User: The target is a bacterial FCP1 homology domain-containing protein.

Target sequence: MPVNNKILFILDLDHTLIYGSYAQKEPAEFLFQHNKYLKVYKRNLAEDLVRLCRNKGDIIVYTTALRGYAKTICKRLEINPTELLSRKHCKVKNGSHKKQMKQEWLEQYEKIIVIDDSPNVWLLENEKVDFLVPIEFRGEKEDMGLVKIIEQIEIL

Starting minibinder: MAKIIRYEDLTEEQKKILEYAEDYLGDPSRVDDNAFLEAVKKVLGGPEKAKALKKIFKLVDDDEEDYKAVDELFEEIAENIKRIAEARKQ

Predicted structure:
């Protein structure tokens, strides 16, 4: 099998790039209205992160969110992932939704970078896989949690 | 039409109920199902809709009808919380 020199970025959504809230004091930038009461806010630099990842490799979105919600978020953030994995793709273990690395990804890519505020949801350790773990986003206007993540990706 | 819930009008219990609804939609690992269902009973006035939500927990994925039903229950939760909070302000 030929070695793929591309990097794979696996992006989480909730608490990493966006936050959905029924009430917010000083909210980050509004992204869309999900229902009568629920507004979704984008994290500062979320779109910059997506563009940077796209310039450096392929993007997969892997989320514990419901598929319809995840699809809207991807559309509004202009992600356009090669795969969207949602709640149904997660393994349920002890009442918790867990994420798993696909063998195909490990074979296809030289390097895999997971960007996820909750790395404990992942069931696999592998030397090809690096975790970039931003602090949890909860919709704060002054959030800077993606700054260090972007800096780390820029040097790849 | 967008509705507004003012954070400062909510009790801590009401904030937690809305947080559970937010987390169920996006990150269910943060949700204690039993605690959430008990809180829903309080807000929706009994066990019937909490039981419906519990059934849906295990069925909801990409089925459009189940997703819509969950979302409608969450809107009803938010609506009732808003009404209770507004009644306290007069």
């Amino acid at each position: 099998m030929p070695v793929n020199n591309k990097i794979l970025f696996i992006l989480d959504l909730d608490h990493t790039l966006i936050y959905g809230s029924y009430a917010q004091k000083e909210p980050a930038e509004f992204l869309f209205q999900h229902n009568k009461y629920l507004k979704v806010y984008k994290r500062n630099l979320a779109e910059d992160l997506v563009r940077l990842c796209r310039n450096k490799g392929d993007i997969i979105v892997y989320t514990t969110a419901l598929r319809g919600y995840a699809k809207t978020i991807c559309k509004r953030l202009e992600i356009n992932p090669t795969e969207l994995l949602s709640r149904k793709h997660c393994k349920v273990k002890n009442g918790s939704h867990k994420k798993q690395m696909k063998q195909e990804w490990l074979e296809q890519y030289e390097k895999i970078i997971v960007i996820d505020d909750s790395p404990n949801v992942w069931l696999l350790e592998n030397e090809k896989v690096d975790f970039l773990v931003p602090i949890e986003f909860r919709g704060e206007k002054e959030d800077m949690g993606l700054v260090k993540i972007i800096e780390q990706i820029e040097i790849l | 039409m967008a509705k507004i819930i003012r954070y400062e009008d909510l009790t801590e219990e009401q904030k937690k109920i809305l947080e559970y609804a937010e987390d169920y939609l996006g990150d269910p690992s943060r949700v204690d199902d039993n605690a959430f269902l008990e809180a829903v009973k309080k807000v929706l006035g009994g066990p019937e809709k909490a039981k419906a939500l519990k059934k849906i927990f295990k069925l909801v994925d990409d089925d459009e009808e189940d997703y819509k039903a969950v979302d409608e229950l969450f809107e009803e939760i938010a609506e009732n919380i808003k009404r209770i909070a507004e009644a306290r302000k007069q």

Expert: All structures and outcomes here are computed predictions, with no binding measurements behind them.

User: Binder Glu22 hydrogen-bonds to target Tyr19, Ser21 and Tyr22, while binder Phe74 grazes that last tyrosine. Any binding penalty from E22M with F74V?

Expert: Yes, a large predicted penalty. No reliable pose emerges, so there are no new contacts to read. Methionine cannot replace the carboxylate's hydrogen bonds, but shrinking the phenylalanine could also disturb the binder's own packing.

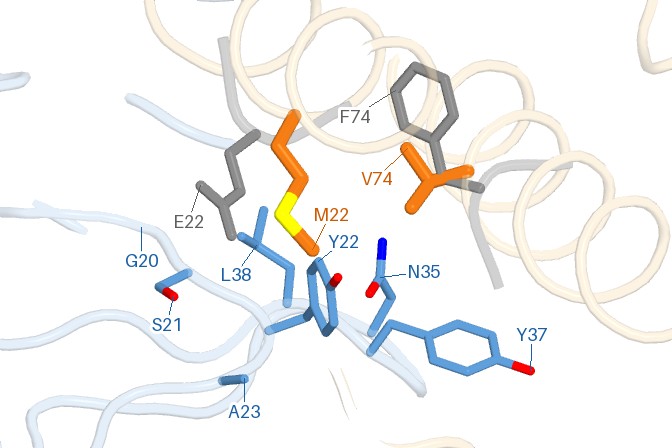
E22M and F74V near target Ser21, Tyr22 and Tyr37, with old side chains gray, new ones orange and target residues blue. Throughout, dashed lines are the polar contacts of just the one model drawn; the text goes by what most predictions agree on, which may be fewer bonds.

User: Binder Gly26 makes backbone hydrogen bonds to target Thr64 and Ala65, binder Arg30 forms salt bridges with target Asp117 and Glu136, and binder Asp61 has no lasting contact. In which direction do G26H, R30H and D61E push binding?

Expert: Sharply downward, as modelled. His26 meets target Asp14, but neither His30 nor Glu61 holds on to the target. Lost salt bridges and crowding at the former glycine are both plausible causes.

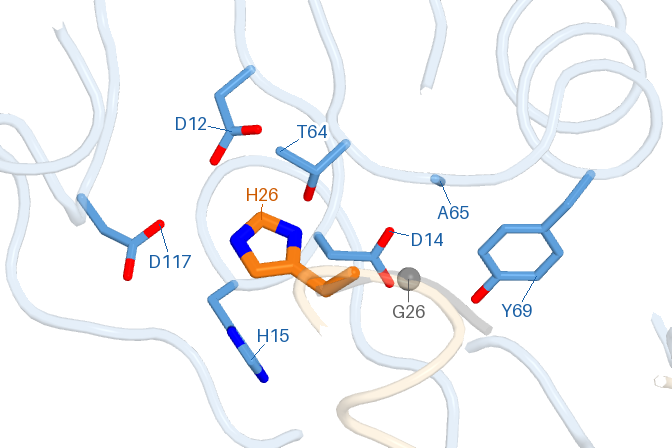
G26H beside target Asp14, Thr64 and Ala65.

User: Ser29, in a binder loop, only brushes target Ser96. What's the binding verdict on S29N?

Expert: Favorable: stronger predicted binding, so this variant becomes the template for further mutations. Asn29 rests against target Ser96 and His97 and hydrogen-bonds to the latter's backbone, which the longer amide probably reaches more easily. Binder Asp27 also gains a bond to target His15, although binder Asp62 lets go of target Arg67 and Lys88.

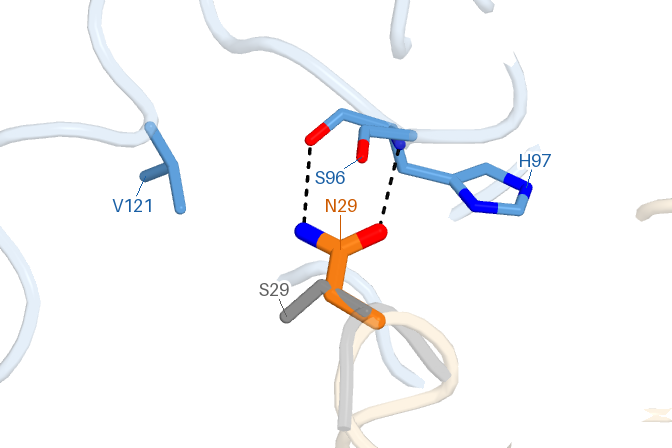
S29N with target Ser96, His97 and Val121.

User: Binder Asn29 now holds target His97, and binder Ala78 sits against target Tyr22 and Tyr37. If N29L and A78G went in, would the complex be more or less stable?

Expert: Much less stable, by prediction, with no dependable pose. Leucine lacks the amide's hydrogen bonding, while glycine removes a packing methyl and may loosen its helix. Either could be responsible.

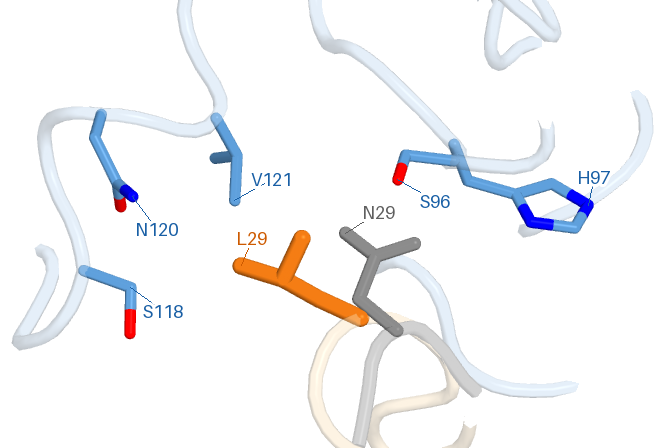
N29L near target Ser96, His97 and Val121.

User: Binder Ala2 has no regular partner, binder Ala21 touches target Tyr22, and binder Pro28 lies against target Thr64, Arg87 and His97. Rate A2S, A21M and P28I as a modification.

Expert: Most likely beneficial to predicted binding, and this is the new template. Ser2 skims target Gln33 and Lys36, Met21 keeps target Tyr22, and Ile28 keeps target Arg87 and His97. Binder Asn29 gains a hydrogen bond to target Ser96. Larger hydrophobic side chains may fit these surfaces better, though no single mutation can be credited.

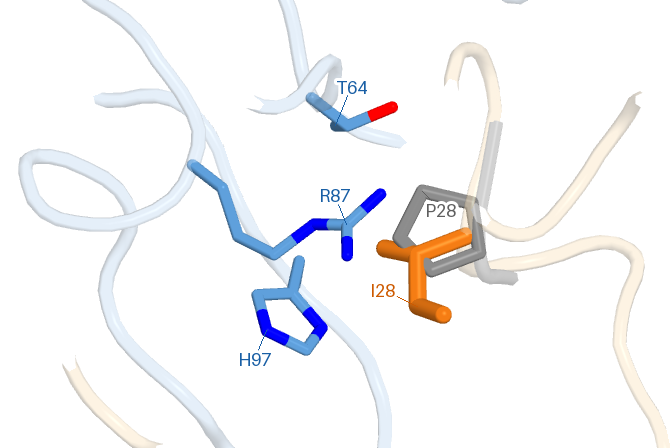
P28I among target Thr64, Arg87 and His97.

User: Binder Lys3 leans on target Lys36 and Tyr37. Leu25, in the binder's first helix, touches target Tyr69 and shares a backbone hydrogen bond with target Leu66. Would binding be better or worse after K3G and L25I?

Expert: Better, the prediction says, and both are carried forward. Gly3 makes backbone hydrogen bonds to target Lys36 and Lys39, while Ile25 retains leucine's contacts. Glycine's flexibility may let the chain settle against the target, but its effect is not separated from isoleucine's.

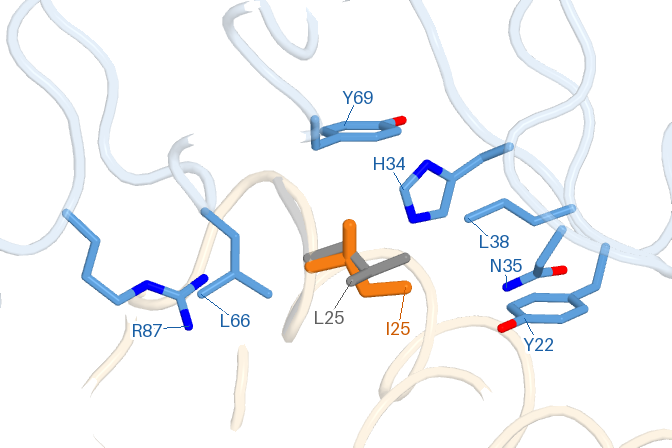
L25I with target His34, Leu66 and Tyr69.

User: Binder Ile28 contacts target Thr64, Arg87 and His97. In the binder's fourth helix, Ala78 meets target Tyr22 and Tyr37, and Glu79 forms a salt bridge with target Lys36. Any penalty from I28H, A78V and E79M?

Expert: Yes, a heavy one is predicted. His28 adds a hydrogen bond to target His97 and Val78 keeps both tyrosines, but Met79 loses the salt bridge. Binder Gly3 also loses its backbone bonds, and binder Ile5 leaves target Tyr37. The lost charge or added bulk may unsettle this whole patch.

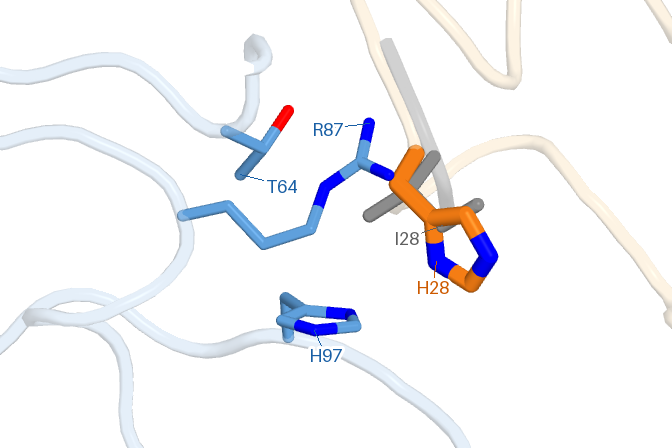
I28H beside target Thr64, Arg87 and His97.

User: Binder Ile25 contacts target Leu66 and Tyr69, and binder Asn29 bonds to target His97. Which way do the reversions I25L and N29S push binding?

Expert: Downward, in the prediction. Leu25 keeps those contacts and adds target His34, whereas Ser29 merely grazes target Val121. The missing bond to target His97 is the likelier cause, given the earlier result for S29N alone.

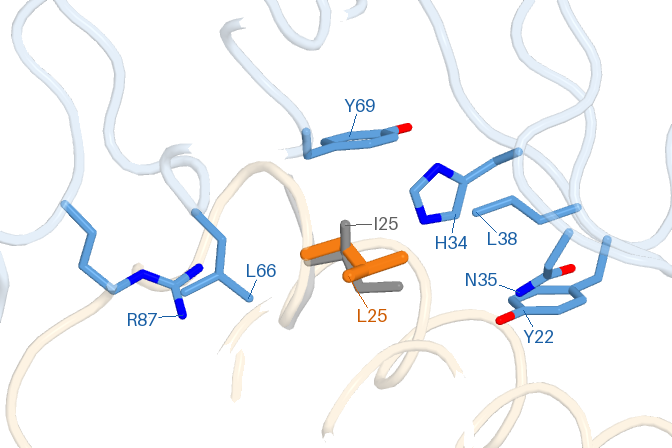
I25L near target His34, Leu66 and Tyr69.

User: Binder Tyr7 touches target Ala23 and Lys25. Binder Tyr67 lies along target Leu66, Arg67 and Gly68, hydrogen-bonding to the backbone there. What's the verdict on Y7E with Y67L?

Expert: Favorable: binding is predicted to strengthen, and this variant becomes the template. Glu7 stays against target Lys25, and Leu67 nestles against target His34, Leu66 and Gly68. An acid may suit the nearby lysine, and leucine may fit well enough to offset the lost hydrogen bonds. Their separate contributions are unknown.

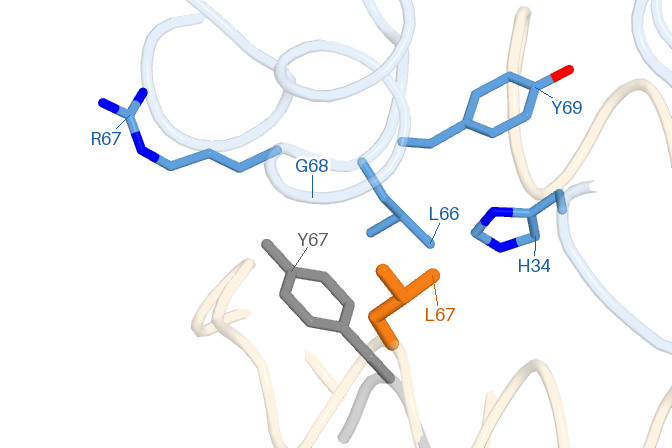
Y67L with target His34, Leu66 and Gly68.

User: Binder Gly26 lightly touches target Asp14, Thr64, Tyr69 and their neighbors, while binder Asp27 hydrogen-bonds to target His15. With G26H and D27M, would the complex be more or less stable?

Expert: Far less stable, as computed. His26 bonds to target Asp14, but the loop rearranges: Met27 moves onto target Thr64, Arg87 and His97, and binder Ile28 shifts toward target His15. The new bond apparently cannot make up for that displacement.

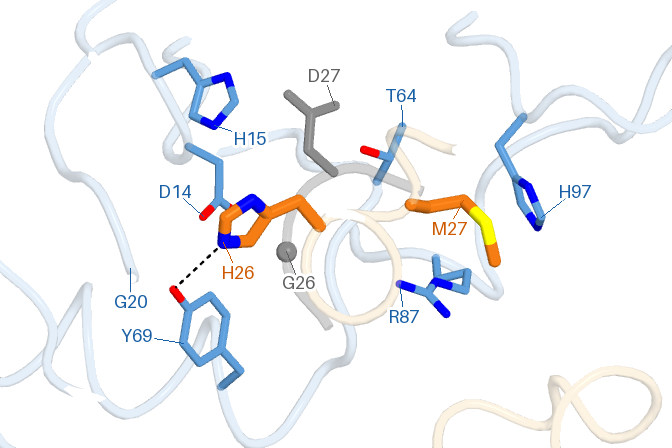
G26H and D27M among target Asp14, His15, Thr64 and His97.

User: Binder Asn29 contacts target Ser96 and His97, and binder Asp71 hydrogen-bonds to target His34 and Asn35. Rate N29S with D71E.

Expert: Most likely harmful to predicted binding. Ser29 makes only glancing contacts, and Glu71 bonds to target His34 but no longer to its neighbor. Serine again seems too short, and glutamate may be too long to serve both partners.

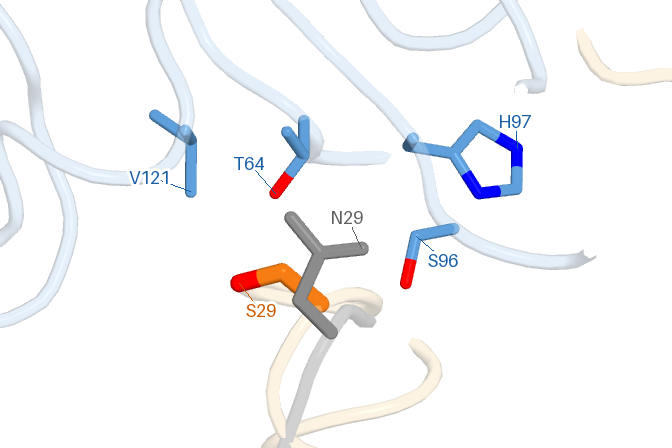
N29S near target Ser96, His97 and Val121.

User: Binder Gly26 sits close to target Asp14 and Tyr69. Asp62, in a binder loop, now hydrogen-bonds to target Ser86 and the backbones of target Arg67, Arg87 and Lys88. Better or worse after G26Q and D62E?

Expert: Much worse, going by the prediction. Gln26 gains bonds to target Gly20 and Tyr69, but Glu62 retains only packing against target Lys88, and binder Asp27 loses its bond to target His15. The longer acid probably misfits its site, and glutamine may displace the adjoining loop.

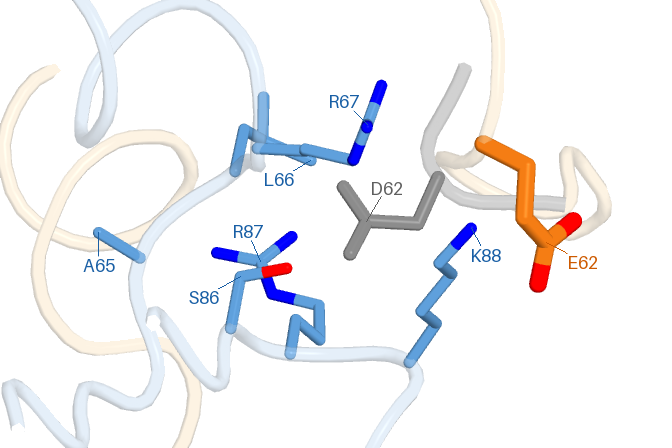
D62E beside target Arg67, Ser86, Arg87 and Lys88.

User: Binder Val70 rests on target Leu66, and binder Asp71 bonds to target His34 and Asn35. Any penalty from V70I with D71T?

Expert: Yes, a large one is expected. Ile70 scarcely reaches target Leu66, and Thr71 touches target Asn35 without either hydrogen bond. Losing the carboxylate is a plausible cause, though isoleucine may contribute.

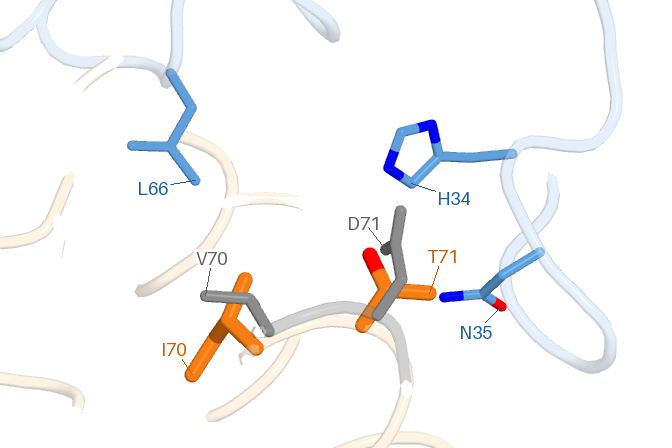
D71T and V70I with target His34, Asn35 and Leu66.

User: Binder Leu18 lies against target Tyr22, and binder Lys82 against target Tyr37. In which direction do L18V and K82S push binding?

Expert: Nowhere much; predicted binding stays about level, and the template is unchanged. Val18 still meets target Tyr22, while Ser82 only skims target Tyr37. These positions appear to tolerate smaller side chains.

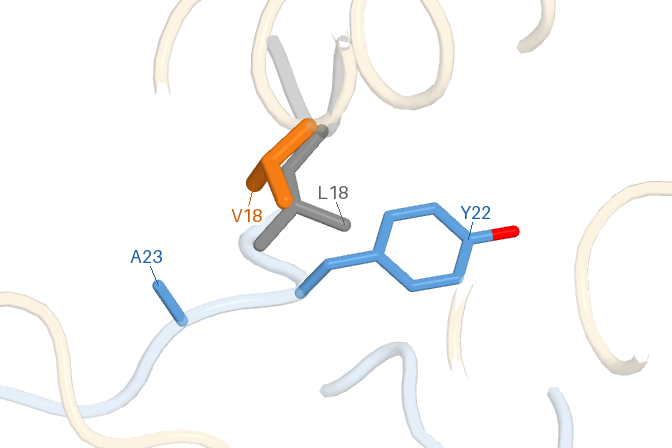
L18V near target Tyr22 and Ala23.

User: Binder Glu22 lies along target Gly20 to Tyr22 and bonds to the tyrosine's backbone. Binder Arg30 pairs with target Asp117 and Glu136. What's the verdict on E22T with R30I?

Expert: Unfavorable: far weaker predicted binding. Neither new residue keeps a steady hold on the target. Threonine is probably too short to reach the strand, and isoleucine offers the acids no positive charge.

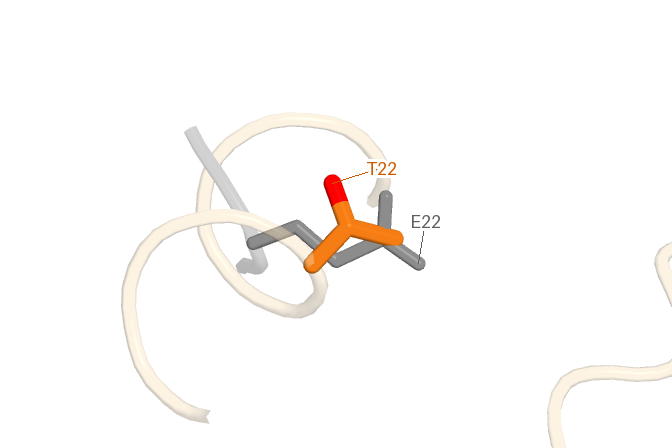
E22T with the old binder laid onto the new pose, where no target residue is near enough to draw.

User: Binder Glu7 touches target Lys25, binder Asn29 bonds to target His97, and binder Glu75 contacts target Asn35 and Lys36. Would E7R, N29Y and E75K make the complex more or less stable?

Expert: Much less stable, by prediction. No trustworthy pose results, so contacts cannot explain it. Positive charges beside target lysines may repel, and tyrosine may be too bulky for the asparagine's place.

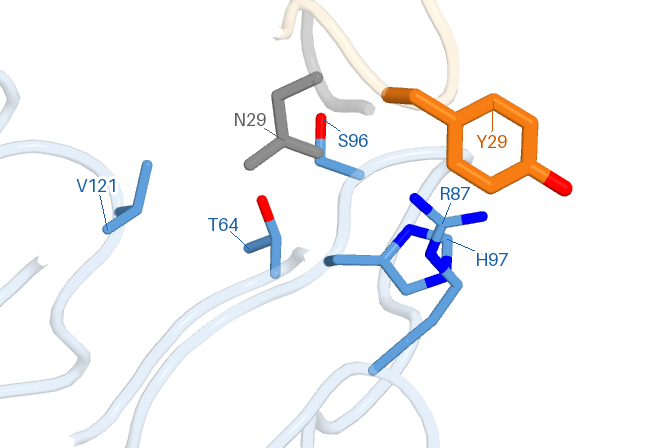
N29Y laid onto the earlier design's pose, near target Ser96, His97 and Val121.

User: Which design comes out best overall?

Expert: The template carrying A2S, K3G, Y7E, A21M, L25I, P28I, S29N and Y67L. It is predicted to bind far better than the start, with a confidently modelled interface.

Its sequence: MSGIIREEDLTEEQKKILEYMEDYIGDINRVDDNAFLEAVKKVLGGPEKAKALKKIFKLVDDDEEDLKAVDELFEEIAENIKRIAEARKQ

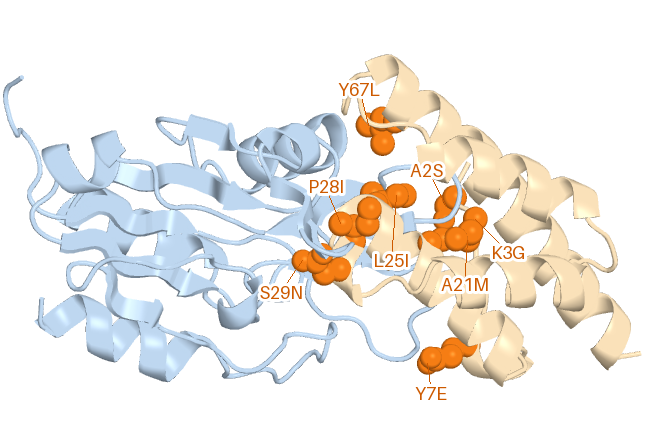
The whole final complex, with the target pale blue, the binder pale orange and side chains that differ from the start as orange spheres.

User: What does this target want from a binder?

Expert: The predictions favor polar side chains of particular length and charge. The clearest is binder Asn29, reaching the backbone of target His97. The others are inferred from combined mutations: binder Glu22 along target Gly20 to Tyr22, binder Asp27 at target His15, binder Arg30 at target Asp117 and Glu136, binder Asp62 at target Ser86 to Lys88, and binder Asp71 at target His34 and Asn35. Acids at binder positions 7, 75 and 79 seem to suit target Lys25 and Lys36.

Around these, the predictions favor hydrophobic packing by binder Met21, Ile25, Ile28 and Leu67 against target Tyr22, Tyr69, His97 and Leu66, respectively. They also favor glycine at binder positions 3 and 26, and alanine at 78.

They argue against enlarging binder Gly26, replacing binder Asn29, removing the salt bridges, or lengthening binder Asp62 or Asp71 to glutamate. A new hydrogen bond seems a poor trade when it displaces established contacts.